Designing a minibinder for an HTH hxlR-type domain-containing protein

The target is an HTH hxlR-type domain-containing protein, with the sequence: METNCYDGPHAAENAQKKTDDLARNVIEQIADKWTILVIDALGTHGEMRFSRLRDEVGSVSQKMLTKTLRQLERDGLVTRYVHPVIPPRVDYQLTPLGRSLLDKICGIWDWVEAHMAEMESARRQFDLGEKRTDRAPSNRDAESGSEKRPE

The starting minibinder is: GVELFEAAERAFDEVRREAEAAIADPDVTLDELDDRLLDIAFSRFITGRIAKRLRADEDPELLRMFEALIRRQEALGERVRERIREVERAQ

This is the structural model for those sequences.
């Protein structure tokens, strides 16, 4: 079976599309709760085997943890080492890239913790405004309005 | 502070209600139960980060409140894991 040759005139556009797709996939993975839990556990406790890691992240299903670890290994965030013992022992740890990502995630969580009260206040204030002004307003109604209606 | 605890507790209440509904659903799938367990684990992770920053000598009562919330999260996780084992045995 023959695969197609590459087209010359669209190579730069195709390379940019592949880069954008990869970035989207990586962002979606690093926003995933599984990724965050696993990377945090490995960063906090260091190298650990599957059973301990599973206990540390909340004893979630083996199927899901295996899937997550495979993806993290594929993305270069985690390495897997198989010890030559009986029964085989498999240890997982962060790569330098994985630790770099954890540092950025920790920064984001620090920001959230510092501003959560402000964000809740803003959400509460928005929700009150929705109750008072949540109509399909005409431009005239919007221009006239400072009127509040309790609900 | 106390405001941060109340926010964490409200967030957990949503996770708790969904997990309890899933536990009670006779037709629940393993995928759905895995999702509920993940949400609980993440809720505990966030609560644990907040508690880690508290100093017992600054506000020991608040620290105890967060630690109690963590124990509730862990207990709910165990209930979901037990439901998972029930579904697995039925397969």

All structures and outcomes here are a structural model's predictions, unverified by experiment.

Problem: The starting design is the first template, the best design so far. What do L4F in its helix 1 and F42A and F45I in helix 2 do?

Solution: The modelled interaction gets much weaker. Binder Leu4 rests on target Met116, and both phenylalanines cover target Ile36, Leu37 and Trp109. The candidate cannot be placed reliably. Stripping two rings from this hydrophobic patch is a plausible cause, though no substitution is isolated.

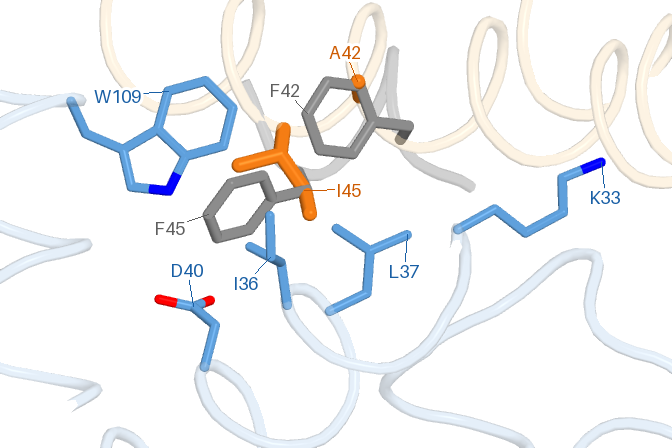
F45I and F42A, with old side chains gray and new ones orange, beside target Ile36, Leu37 and Trp109 in blue. In every panel, a dashed line is a polar contact in that particular model; some don't hold up in repeat predictions, and the text doesn't count them.

Problem: What follows from A7L, L37F and R81M, one in each binder helix?

Solution: Predicted affinity is lower. In the template, Ala7 grazes target Met116 and Glu120, binder Leu37 meets target Val60, and binder Arg81 hydrogen-bonds to the target's Gly58 backbone. Methionine's side chain cannot donate that bond, but without a dependable pose the cause stays uncertain.

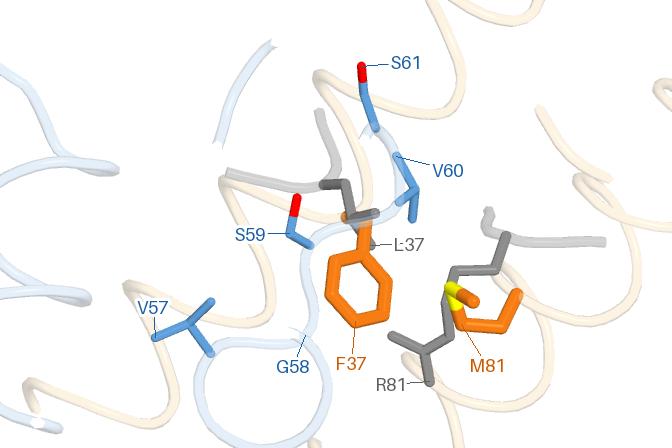
L37F and R81M beside target residues Val57 through Ser61.

Problem: How does I46N alone, in helix 2, fare?

Solution: It is predicted to impair binding severely. Binder Ile46 lies against target Trp109, whereas the asparagine candidate finds no convincing pose. The side chains are similar in size, which suggests that a polar amide is a poor partner for this indole surface.

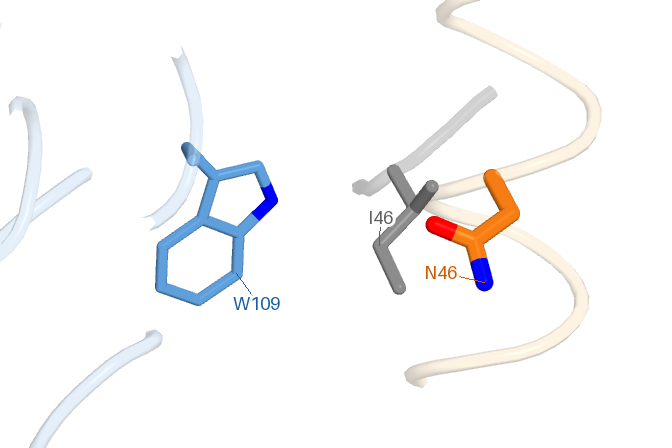
I46N beside target Trp109.

Problem: What about F45H, one position earlier?

Solution: The modelled interaction gets stronger, and this candidate becomes the template. Binder His45 gives up phenylalanine's contact with target Ile36, keeps target Leu37, Asp40 and Trp109, and adds a hydrogen bond to Asp40. A ring that both packs and donates seems suited to this edge of the hydrophobic patch. Elsewhere, the binder gains packing against target Trp34, Val112 and Glu120, while losing contacts with target Lys33, Val60 and Ser61.

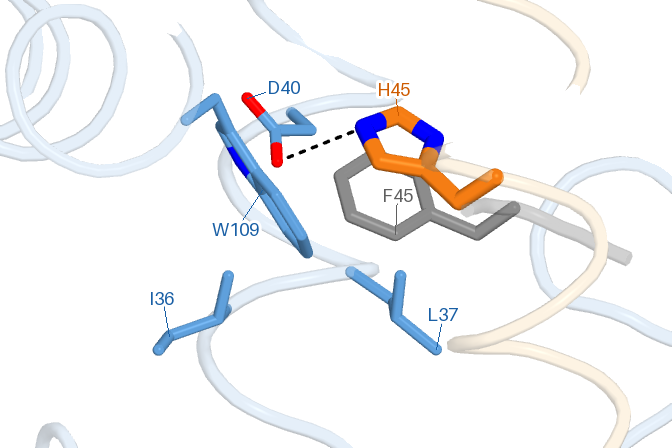
F45H among target Ile36, Leu37, Asp40 and Trp109.

Problem: What happens with E3F in helix 1 plus D34Y and R49F in helix 2?

Solution: Predicted affinity is far lower, and no trustworthy pose emerges. Binder Glu3 and Asp34 only brush the target, but Arg49 forms salt bridges with target Asp110 and Glu113. Losing its positive charge beside those acids is a likely contributor.

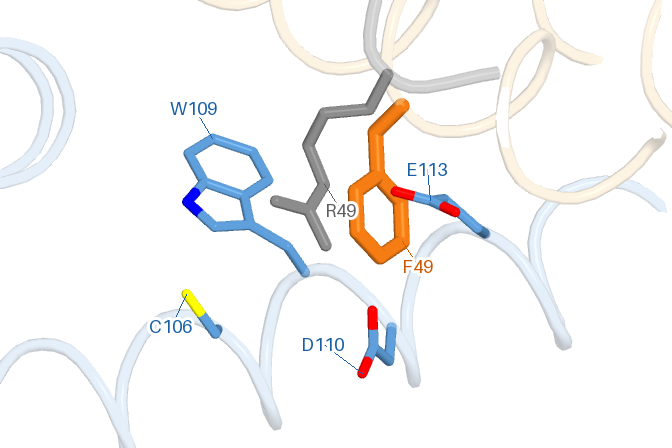
R49F, laid onto the earlier design's pose, near target Trp109, Asp110 and Glu113.

Problem: How does H45Y in helix 2 compare with the template?

Solution: The modelled interaction gets weaker. Binder Tyr45 touches target Ile36, Leu37, Asp40 and Trp109, as phenylalanine does, but lacks histidine's hydrogen bond to Asp40. Several other contacts revert to the starting pattern. Tyrosine also carries a donor, so the donor's placement probably matters.

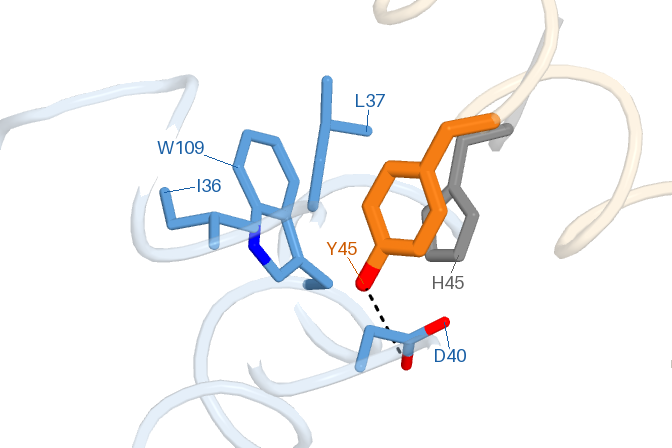
H45Y among target Ile36, Leu37, Asp40 and Trp109.

Problem: What do F42L, I46L and I50L do together along helix 2?

Solution: Predicted affinity is about the same, and the template stays. Binder Leu42 still covers target Leu37 and Trp109. Binder Leu46 keeps target Trp109, Val112 and Met116 but loses Glu113, while binder Leu50 keeps target Glu113 and adds Met116. This surface apparently accepts several sizeable hydrophobic shapes.

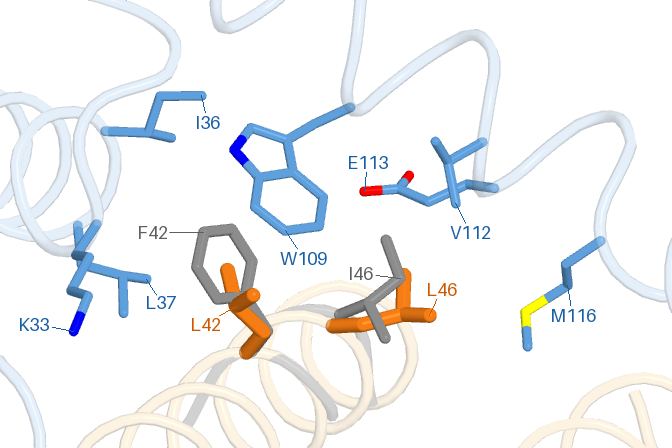
I46L and F42L near target Leu37, Trp109, Val112 and Met116.

Problem: D35E lengthens an acidic side chain in helix 2 by one carbon. What is the effect?

Solution: It is predicted to impair binding. Binder Asp35 forms a salt bridge with target Lys33, whereas Glu35 has no lasting partner. Binder Asp39 picks up that lysine, and target Asp40 trades its hydrogen bond with binder His45 for a salt bridge with binder Arg49. Since charge is conserved, geometry is the likely explanation.

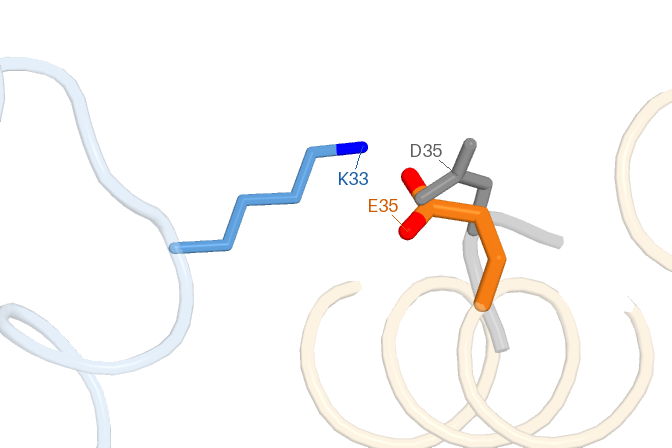
D35E beside target Lys33.

Problem: How does a candidate with L37I and L38W in helix 2 and R81H in helix 3 fare?

Solution: Its predicted affinity is much lower. Binder Ile37 packs more closely against target Trp34 and Ser59, while binder Trp38 and His81 keep the old contacts and add hydrogen bonds to the target backbone at Lys33 and Ser59, respectively. However, binder Ala7, Phe42 and Ile46 lose their respective contacts with target Glu120, Leu37 and Val112. Local gains may cost the wider fit.

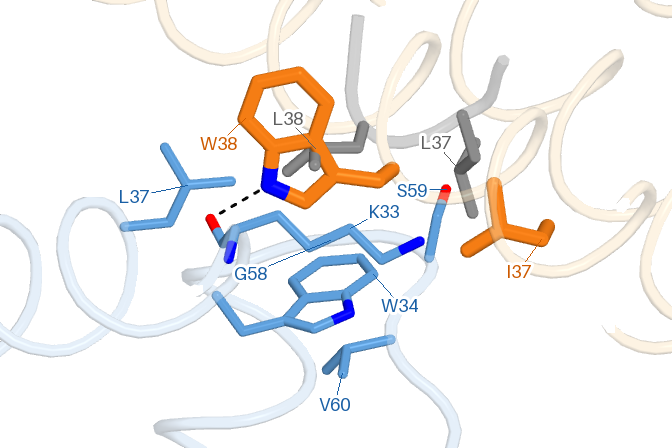
L38W and L37I near target Lys33, Trp34 and Ser59.

Problem: What comes of L37H, F42Q and I46V, all in helix 2?

Solution: The modelled interaction gets far weaker, with no reliable pose. Binder Leu37 only skims the target, but Phe42 and Ile46 both press against target Trp109. A polar glutamine and a shorter valine probably cover it poorly, though the three effects cannot be separated.

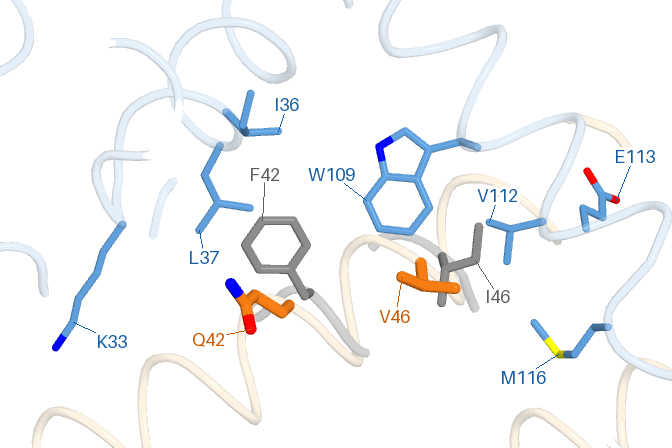
I46V and F42Q near target Leu37, Trp109 and Val112.

Problem: What about A7R in helix 1 with D35A and I50A in helix 2?

Solution: Together they are predicted to impair binding greatly. Binder Ala7 sits against target Met116, Ala117 and Glu120; arginine keeps Met116 and forms a salt bridge with Glu120, but neighbouring binder Leu4 and Arg10 lose packing. The new alanines also give up the salt bridge to target Lys33 and a contact with target Glu113. One new ion pair seems insufficient compensation.

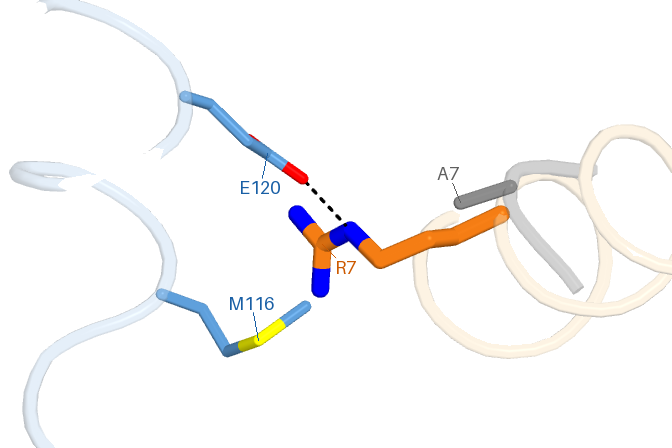
A7R near target Met116 and Glu120, with the old binder laid onto the new pose.

Problem: What do L4Q and A11S in helix 1 and E82A in helix 3 do?

Solution: Predicted affinity is higher, and all three enter the template. Binder Gln4 exchanges leucine's contact with target Met116 for a hydrogen bond to the target's Glu113 backbone, while binder Ile46 also leaves Met116. Binder positions 11 and 82 make no stable target contact before or after. The amide's new bond is a plausible explanation, but it is not tested alone.

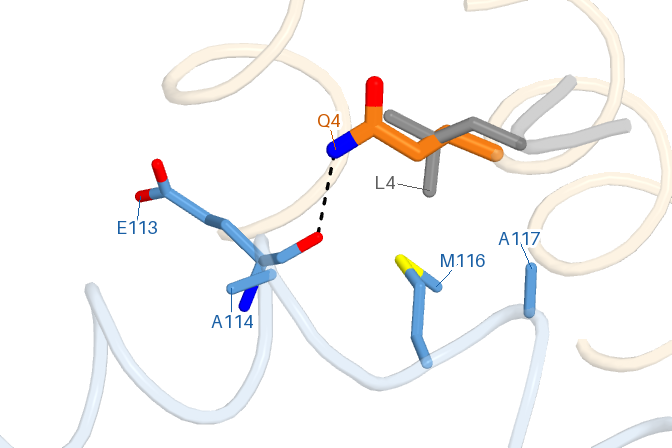
L4Q near target Glu113, Ala114, Met116 and Ala117.

Problem: How does A7V alone, in helix 1, fare?

Solution: The modelled interaction is essentially unchanged in strength, so the template is kept. Binder Val7 meets target Met116, Ala117 and Glu120, just as alanine does. Binder Glu3 gains contact with target Ala117 while binder Glu14 loses a salt bridge to target Arg123, changes that may offset each other.

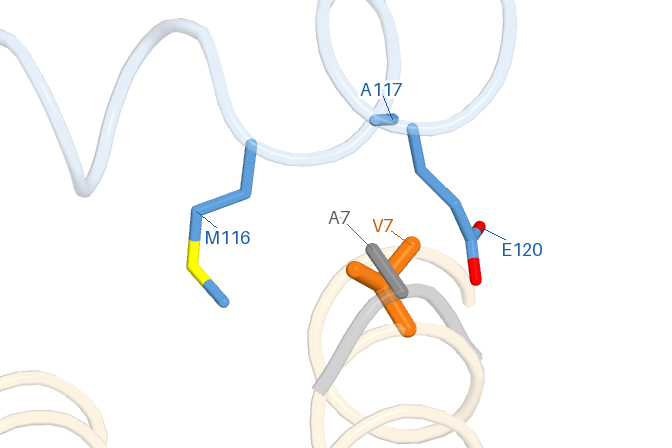
A7V beside target Met116, Ala117 and Glu120.

Problem: And F42L alone, in helix 2?

Solution: Predicted affinity holds roughly level, and the template keeps Phe42. Leucine drops the contact with target Ile36 but retains target Leu37 and Trp109, suggesting that hydrophobic bulk matters more here than aromaticity.

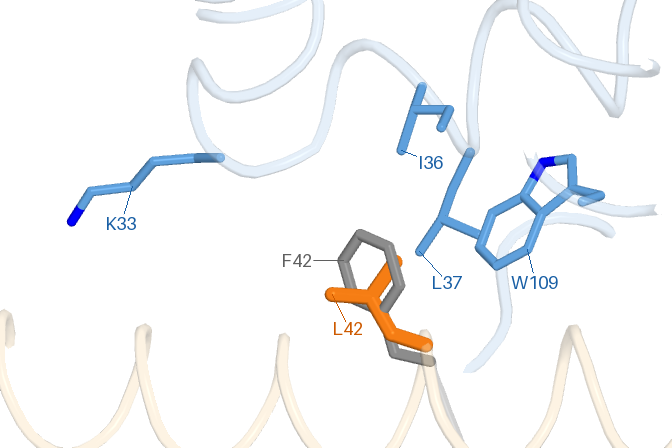
F42L near target Ile36, Leu37 and Trp109.

Problem: What happens when A7V in helix 1 and I46L in helix 2 join E58G in a loop?

Solution: The combination is predicted to improve binding and becomes the template. Binder Leu46 keeps target Trp109, Val112 and Glu113 and adds Met116, which binder Gln4 now touches too. Binder Val7 retains alanine's partners, and neither Glu58 nor Gly58 steadily contacts the target. Fuller packing around Met116 may help, but A7V is neutral alone and I46L appears in an earlier neutral combination, so no single substitution earns the credit.

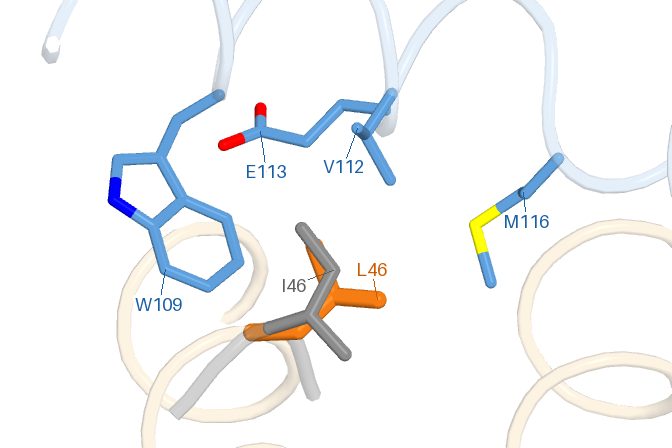
I46L among target Trp109, Val112, Glu113 and Met116.

Problem: What follows from E3M in helix 1 with L38W and A41T in helix 2?

Solution: The modelled interaction gets much weaker. Binder Met3 keeps the contact with target Ala117, and binder Trp38 again hydrogen-bonds to the target's Lys33 backbone. But binder Thr41 loses alanine's contact with target Trp34, binder Leu37 leaves that ring too, and helix 1 packing thins. Both candidates containing L38W fare badly, hinting at crowding without isolating it.

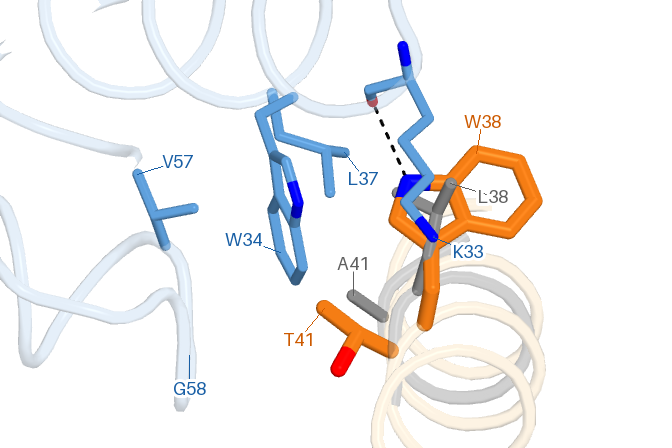
L38W and A41T near target Lys33, Trp34, Leu37 and Val57.

Problem: How do E3Y in helix 1 and D35N and L37D in helix 2 fare?

Solution: Predicted affinity is far lower. Binder Tyr3 still meets target Ala117, while binder Asn35 turns the salt bridge with target Lys33 into a hydrogen bond. Binder Asp37 stays against target Trp34 and adds a hydrogen bond to target Ser59. Losing an ion pair and partly shielding a carboxylate from water could both be costly.

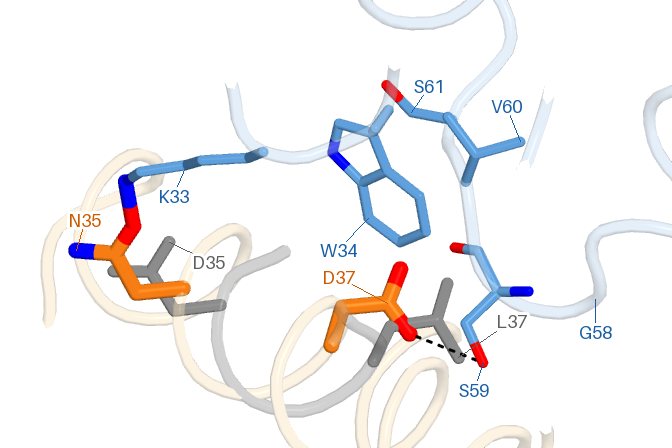
L37D and D35N near target Lys33, Trp34 and Ser59.

The best design overall carries L4Q, A7V, A11S, F45H, I46L, E58G and E82A. Its interface is confidently modelled, and its predicted affinity is far higher than the starting design's. Its sequence is: GVEQFEVAERSFDEVRREAEAAIADPDVTLDELDDRLLDIAFSRHLTGRIAKRLRADGDPELLRMFEALIRRQEALGERVRARIREVERAQ

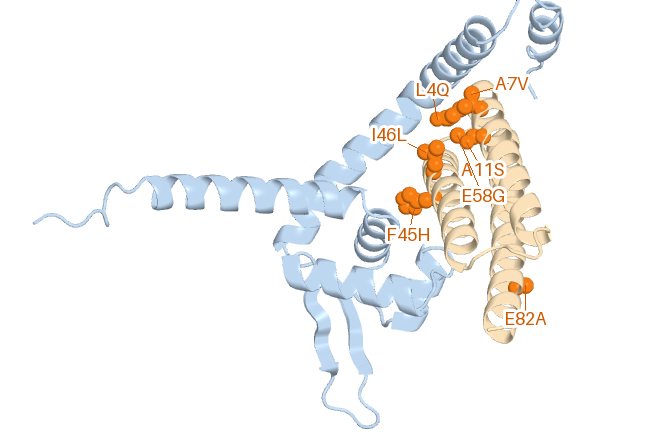
The final complex, with the target pale blue, the binder pale orange and side chains that differ from the start as orange spheres.

The predictions favor a binder whose helix 2 covers target Leu37 and Trp109, using phenylalanine or leucine at binder position 42 and leucine or isoleucine at 46. At binder position 45 they prefer histidine, which packs while hydrogen-bonding to target Asp40. Complementary charges flank this core: binder Arg49 and Arg53 pair with target Asp110 and Glu113, and binder Asp35 with target Lys33. Binder Leu37, Leu38 and Ala41 surround target Trp34, while binder Gln4 and a small hydrophobic residue at 7 sit by target Met116.

Single substitutions argue against asparagine at binder position 46, tyrosine in place of His45, and glutamate at 35. With less certainty, combined substitutions warn against small or polar residues at binder position 42, removing the charges at 35 or 49, and adding bulk or negative charge against target Trp34.